Engineer: The target is a peroxiredoxin from Pseudomonadota, with this sequence: MPLSATAHSTATAYRVRLQDPAGHEWWADEPVSNGGGDTAPDPVQLVLSGLCACTTITVQMYAQRKGWPLSGVRVHATLNPAGDPPRGEANHIARELHLEGALDAEQRERLLQIANACPVHKLLSGSLVVDTTVHA

The starting design is a helical minibinder of 88 residues: GEAEIRAEIDEILFRIFELLVQINQLDDGGEDTSEAMRRVNAEFEKFEAALAALLENEGVSPEDPQVKAFRAEYEMHRFMLQIIRANQ

In silico complex, binder last:
Amino acid sequence: MPLSATAHSTATAYRVRLQDPAGHEWWADEPVSNGGGDTAPDPVQLVLSGLCACTTITVQMYAQRKGWPLSGVRVHATLNPAGDPPRGEANHIARELHLEGALDAEQRERLLQIANACPVHKLLSGSLVVDTTVHA
Amino acid sequence: GEAEIRAEIDEILFRIFELLVQINQLDDGGEDTSEAMRRVNAEFEKFEAALAALLENEGVSPEDPQVKAFRAEYEMHRFMLQIIRANQ
């Protein structure tokens, strides 16, 4: 089954209701400085959060299979921490991986490698085609 | 029996995970992924056969929490491979 998500505008600009086929709901908005209500993350933050969640899950799965004593994972991602790139140059996502537990240096290095194998990381760093159709 | 098949599925999923990490590293380095891809596809077939045996031969419910977890991890691994192939 293909993955999908749907967004619906609401009576409040720019608060948006999001759903998936399973019926999970979540929200997006814009900051007040952009004319929104700041009631939910903006769309770019949702993209960054998808990367953070995928990274967390991938690292947890691997450590669990190895039986390694990983007690917590926190992932922080920042878009263009050094500022907007020059025209024609790539955007940069800086990702900080915080691993809790009695892990040795080799285990920590391995989990860093595993973070790079997260599907959302691979999706964002590859080529994408967005095809758009309009309906009445 | 049931316990042995569940342990087999765990081992298959771990081998798939290790192979995908290897494939991703090779792909990132512009290196040939053909051998590792053949191996992971063989493991996908083993997973399908072992899961079918668990559900059909041992009568385990598809709603069993561990079965759901097996499927979720397997689908994530298949998705990762599809992304890698699409980027090549």

Where does it sit?

Analyst: On a mostly helical site, where target M61, Y62, I114 and P119 offer packing surfaces and R65, K66, R110 and K122 carry positive charge. Binder helices 1 and 3 face it. All structures and outcomes here are computed, not measured.

Engineer: Call the best design so far the parent. Is the M76F, M80K variant a weaker or stronger partner?

Analyst: Weaker, by prediction. On helix 3, F76 adds target P119 to its M61 contact, and K80 hydrogen-bonds to the target backbone at A117 and C118. Binder N24 loses its bond to target K122. Placing one lysine beside another may outweigh the gains.

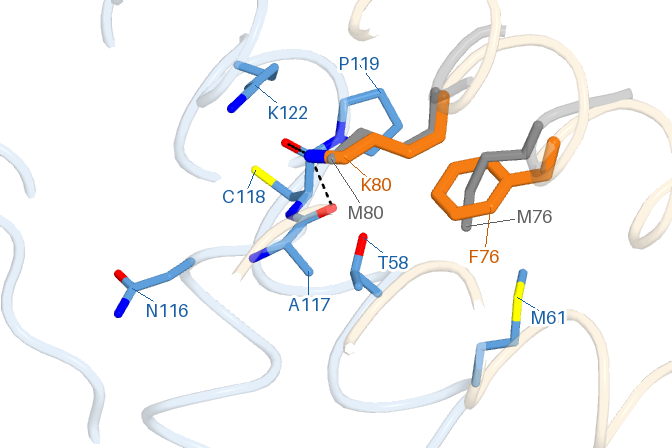
M76F and M80K near target M61, P119 and K122, with old side chains gray, new ones orange and target residues blue. Here and below, any dashes link polar atoms that lie close in one sampled model; the description keeps to bonds found in a majority of the models.

Engineer: How do F70W and M76F alter recognition?

Analyst: Predicted recognition improves, making this the parent. F76 spans target T58, M61 and P119, where methionine reaches only M61, while W70 grazes target R65. Binder Q25 and N87 gain hydrogen bonds. The broad ring at 76 plausibly helps, though neither mutation is isolated.

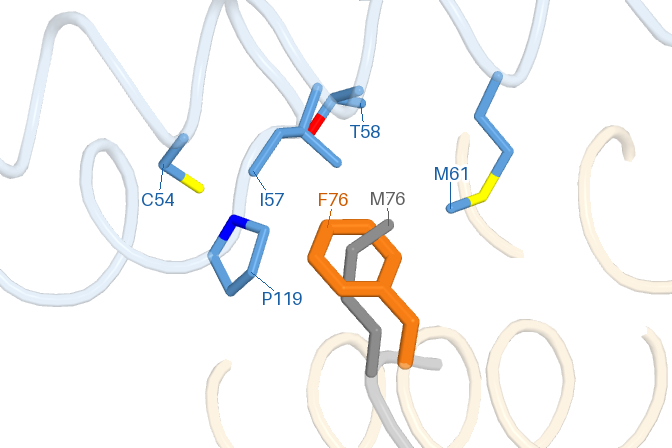
M76F beside target T58, M61 and P119.

Engineer: Do F14L, F17L and D28L leave binding unchanged?

Analyst: No, predicted binding goes down. Along helix 1, L14 loses target Y62, L17 loses target T58, M61 and I114, and L28 cannot form the salt bridge to target K122. Both lost packing and lost charge pairing may contribute.

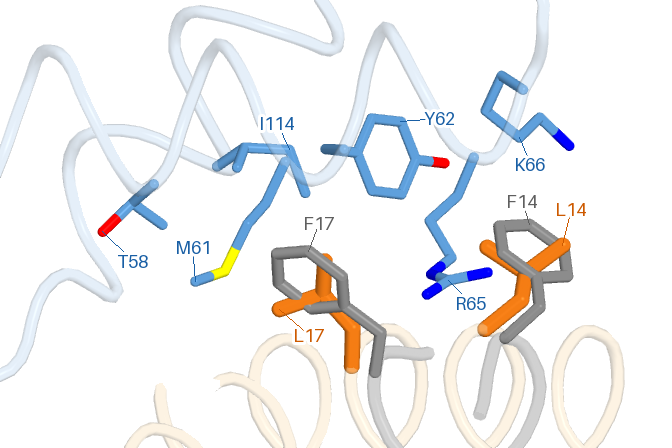
F14L and F17L near target M61, Y62 and R65.

Engineer: How does the E18Y, Q25I, D27E variant compare in affinity?

Analyst: It is predicted to fall far short of the parent. Binder E18 hydrogen-bonds to target Y62 and pairs with R110, whereas tyrosine only brushes them. I25 cannot hydrogen-bond to target Q113, and E27 loses the bridge to target K122.

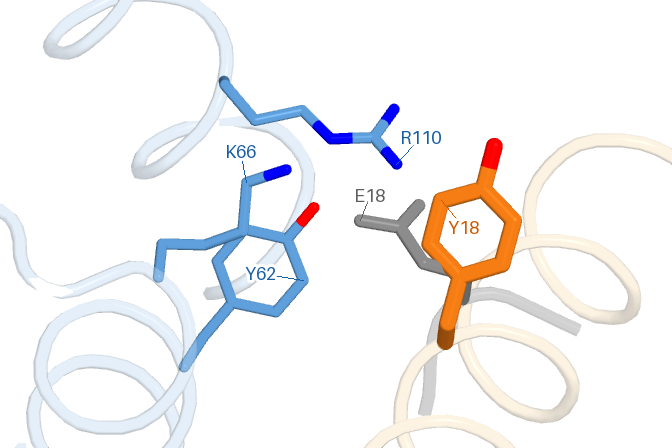
E18Y with target Y62, K66 and R110.

Engineer: True or false: N24S with D27N changes binding strength.

Analyst: False; predicted binding is about the same, so the parent stays. S24 keeps a hydrogen bond to target K122 but drops the one to N116. N27 gives up its salt bridge, which suggests that pairing is dispensable.

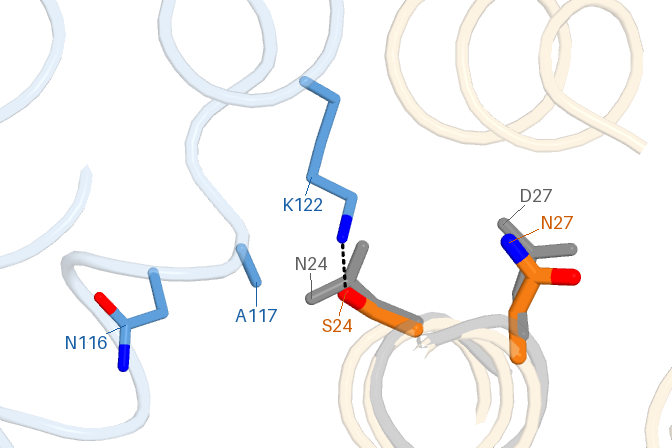
N24S and D27N near target N116 and K122.

Engineer: What's the outcome of E18P with E73D?

Analyst: A large predicted reduction, with no reliable placement of the binder. Proline probably disturbs helix 1 while removing the acid that pairs with target R110. The shorter D73 may reach target M61 and R65 less easily.

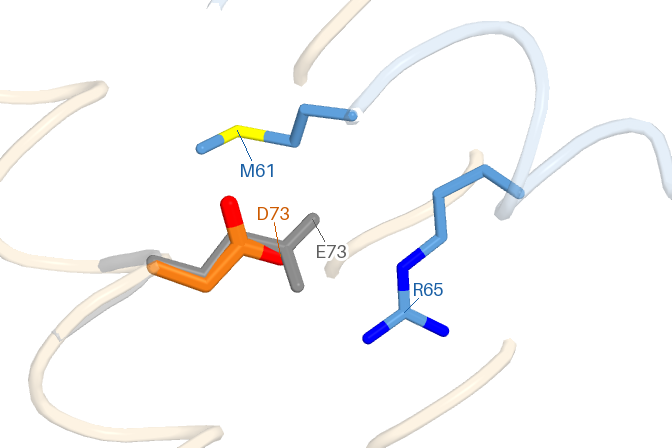
E73D, overlaid on the parent's pose, near target M61 and R65.

Engineer: Do D10M, D27K and F76Y make a weaker or stronger partner?

Analyst: Weaker, the predictions say. Y76 hydrogen-bonds to target T58 and still packs, but M10 and K27 forfeit salt bridges to target R65 and K122. Removing acids near this positive surface is a plausible cost.

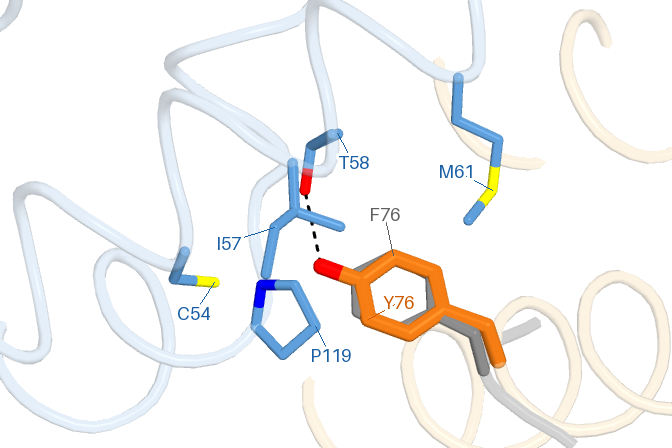
F76Y among target I57, T58, M61 and P119.

Engineer: What do D10R, D28E and W70Y do to recognition?

Analyst: Modelled recognition worsens. R10 trades the salt bridge with target R65 for a backbone hydrogen bond, and binder L13 and Y70 lose touch with that arginine. E28 still pairs with target K122, though binder D27 no longer does. Repulsion between the arginines may contribute.

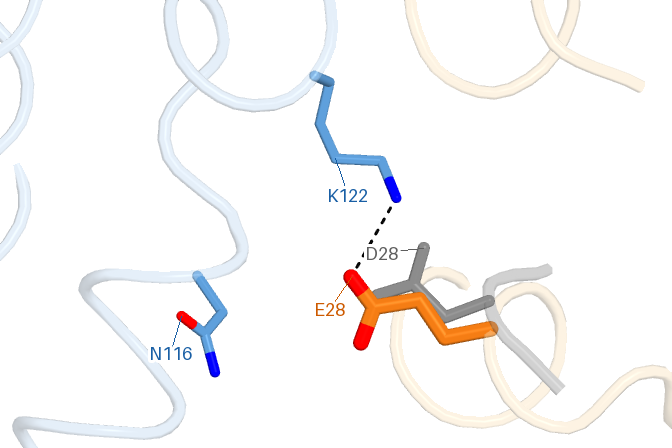
D28E beside target N116 and K122.

Engineer: Is binding unchanged with E18K and N24E?

Analyst: No, predicted binding drops sharply. E24 gains a salt bridge to target K122, but K18 loses target Y62 and R110. Tyrosine, proline and lysine at 18 all accompany large losses, suggesting the glutamate matters, although it never changes alone.

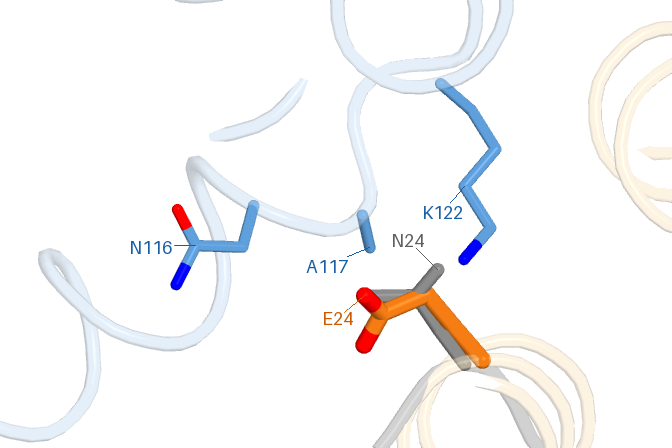
N24E near target N116, A117 and K122.

Engineer: How does the D27N, F79I variant compare with the parent?

Analyst: It outperforms it in predicted affinity and becomes the parent. I79 keeps target L3 but leaves P119, while binder N27 and N24 lose their polar links to target K122. These contacts do not explain the gain.

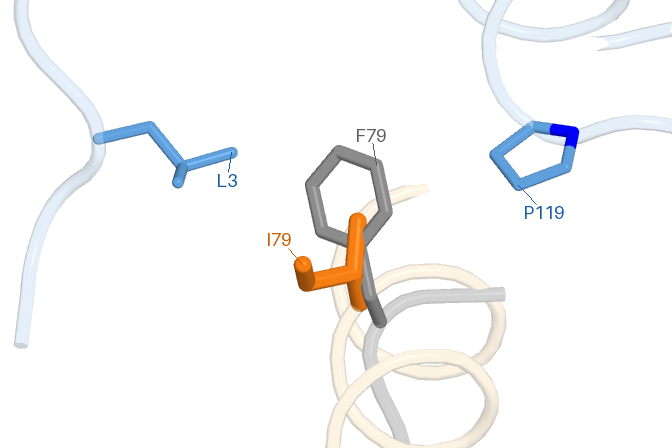
F79I with target L3 and P119.

Engineer: True or false: the I23A, N24S, M80L variant binds as well as the parent.

Analyst: True, it is predicted to be about level, and is not kept. A23 has no stable target contact, L80 rests on target P119 as methionine does, and binder S24 and N27 gain hydrogen bonds to target K122 without evident benefit.

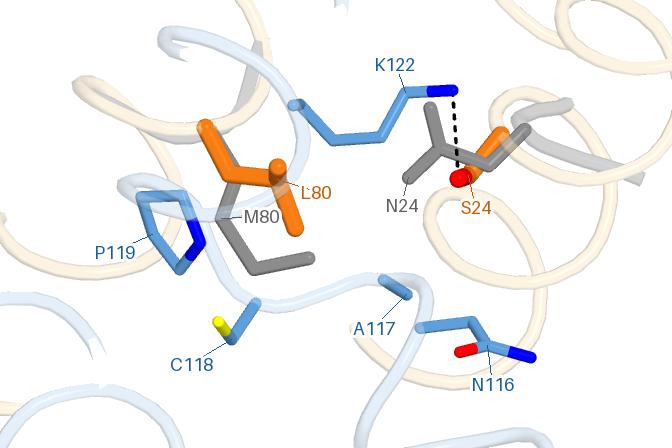
N24S and M80L near target A117, P119 and K122.

Engineer: What comes of L13D, F17H and F76P?

Analyst: A steep fall in predicted binding, with no dependable pose. In the parent, L13 lies against target R65, and both phenylalanines cover target T58 and M61. Polar replacements and a proline in helix 3 probably dismantle that packing.

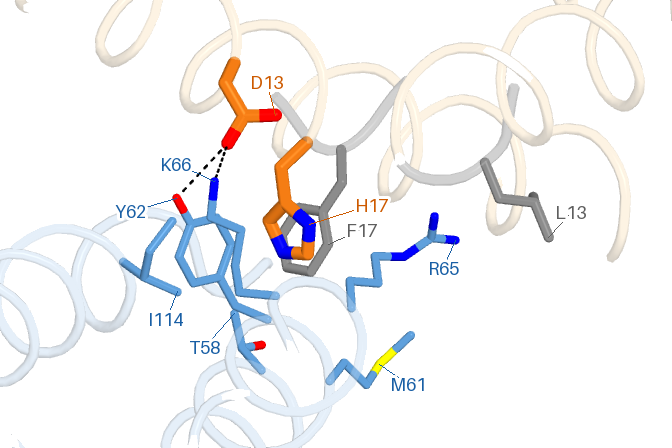
L13D and F17H with target M61, Y62 and R65.

Engineer: Is the F17L, W70F, I83K variant weaker or stronger?

Analyst: Much weaker, by prediction. L17 loses target T58, F70 no longer grazes target R65, and K83 loses target L123 while bringing positive charge near K122. Binder F14 and F76 also shed contacts, so the disturbance seems to spread.

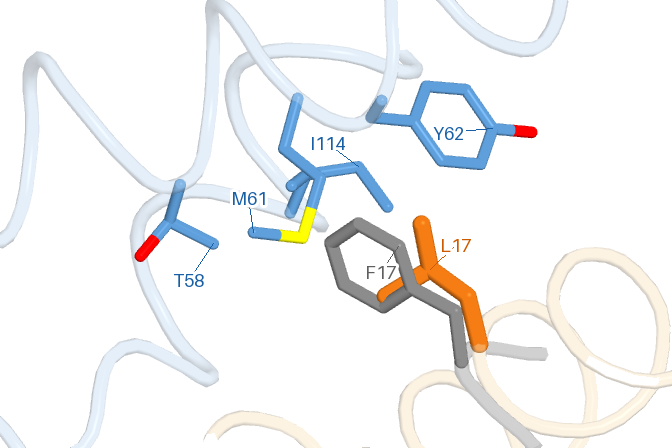
F17L beside target T58, M61 and Y62.

Engineer: How do Q22E and N24S affect recognition?

Analyst: Computed recognition is essentially unchanged, and the parent stays. Position 22 makes no lasting contact either way. S24 exchanges packing against target K122 for a hydrogen bond, apparently an even trade.

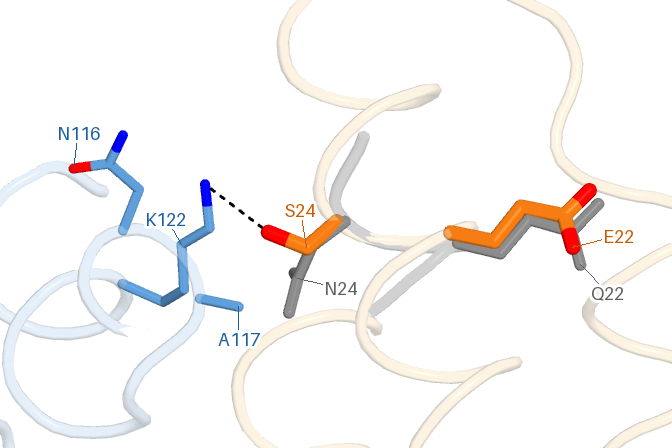
Q22E and N24S with target A117 and K122.

Engineer: Do F14L, N24S and M37F leave binding where it is?

Analyst: No, predicted binding rises, and this becomes the parent. L14 keeps target R65 and K66 but releases Y62, S24 hydrogen-bonds to target K122, and F37 on helix 2 stays off the target. Binder E18 gains a bridge to target K66, and binder V21 and E73 add packing. The smaller leucine may make room, but no single mutation can take the credit.

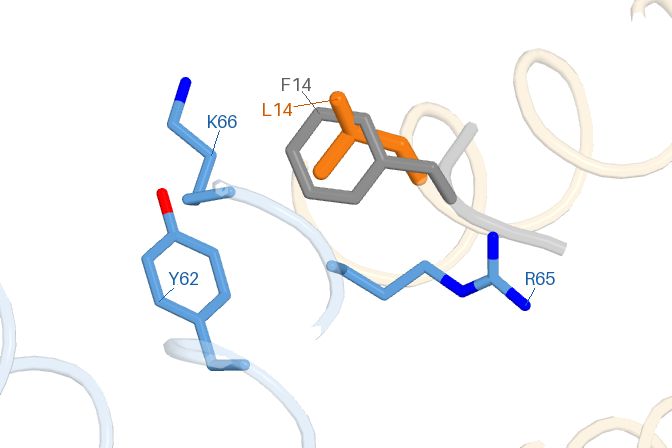
F14L beside target Y62, R65 and K66.

Engineer: Where does the A3E, I23A variant stand in affinity?

Analyst: It closely matches the parent in the predictions and is not kept. Neither position engages the target before or after, which fits the result.

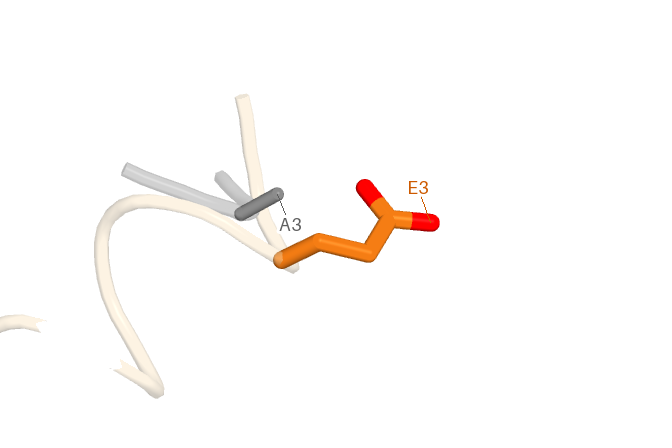
A3E, with no target residue near enough to draw.

Engineer: True or false: F17M with V21S shifts binding strength.

Analyst: False; expected binding is about the same, and the parent stays. M17 holds target M61 and Y62 but loses T58 and I114. S21 swaps packing on target I114 and A117 for a hydrogen bond to R110, which may compensate.

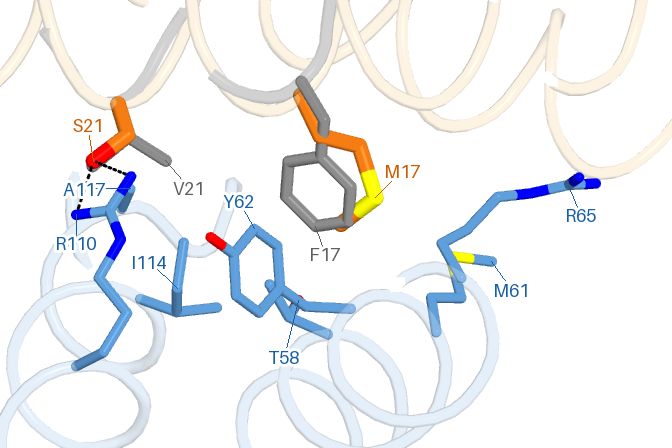
F17M and V21S near target M61, Y62, R110 and I114.

Engineer: Which design is best overall?

Analyst: The one carrying F14L, N24S, D27N, M37F, F70W, M76F and F79I, predicted to bind far better than the start, with a confident interface: GEAEIRAEIDEILLRIFELLVQISQLNDGGEDTSEAFRRVNAEFEKFEAALAALLENEGVSPEDPQVKAWRAEYEFHRIMLQIIRANQ

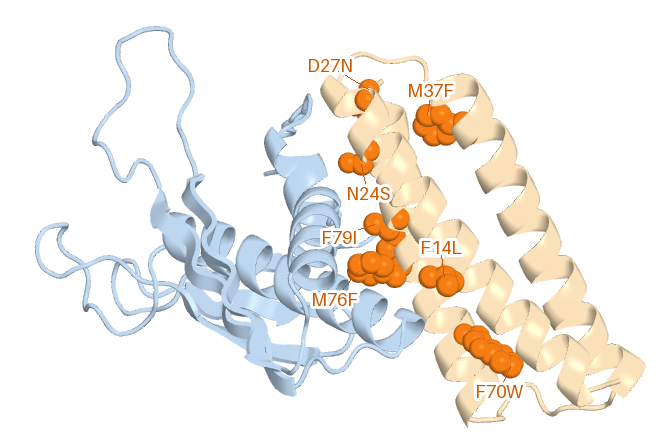
The final complex, with the target pale blue, the binder pale orange and side chains changed from the start as orange spheres.

Engineer: What does this target want from a binder?

Analyst: The predictions favor a nonpolar centre bordered by acids. Binder F17 and F76 cover target T58 and M61, V21 meets target I114, and M80 and I83 cover target P119. Around them, binder E18 pairs with target K66 and R110, D10 and E73 with target R65, and D28 with target K122. Leucines at binder 13 and 14 suit the long side chain of target R65, while 24 and 27 can be small and neutral.

Since mutations come in groups, individual preferences are inferred. Methionine at 17 is tolerated alongside S21, but the predictions disfavor variants that put leucine there, remove the acids at 10 or 18, add lysine near target K122, or place proline in the contacting helices.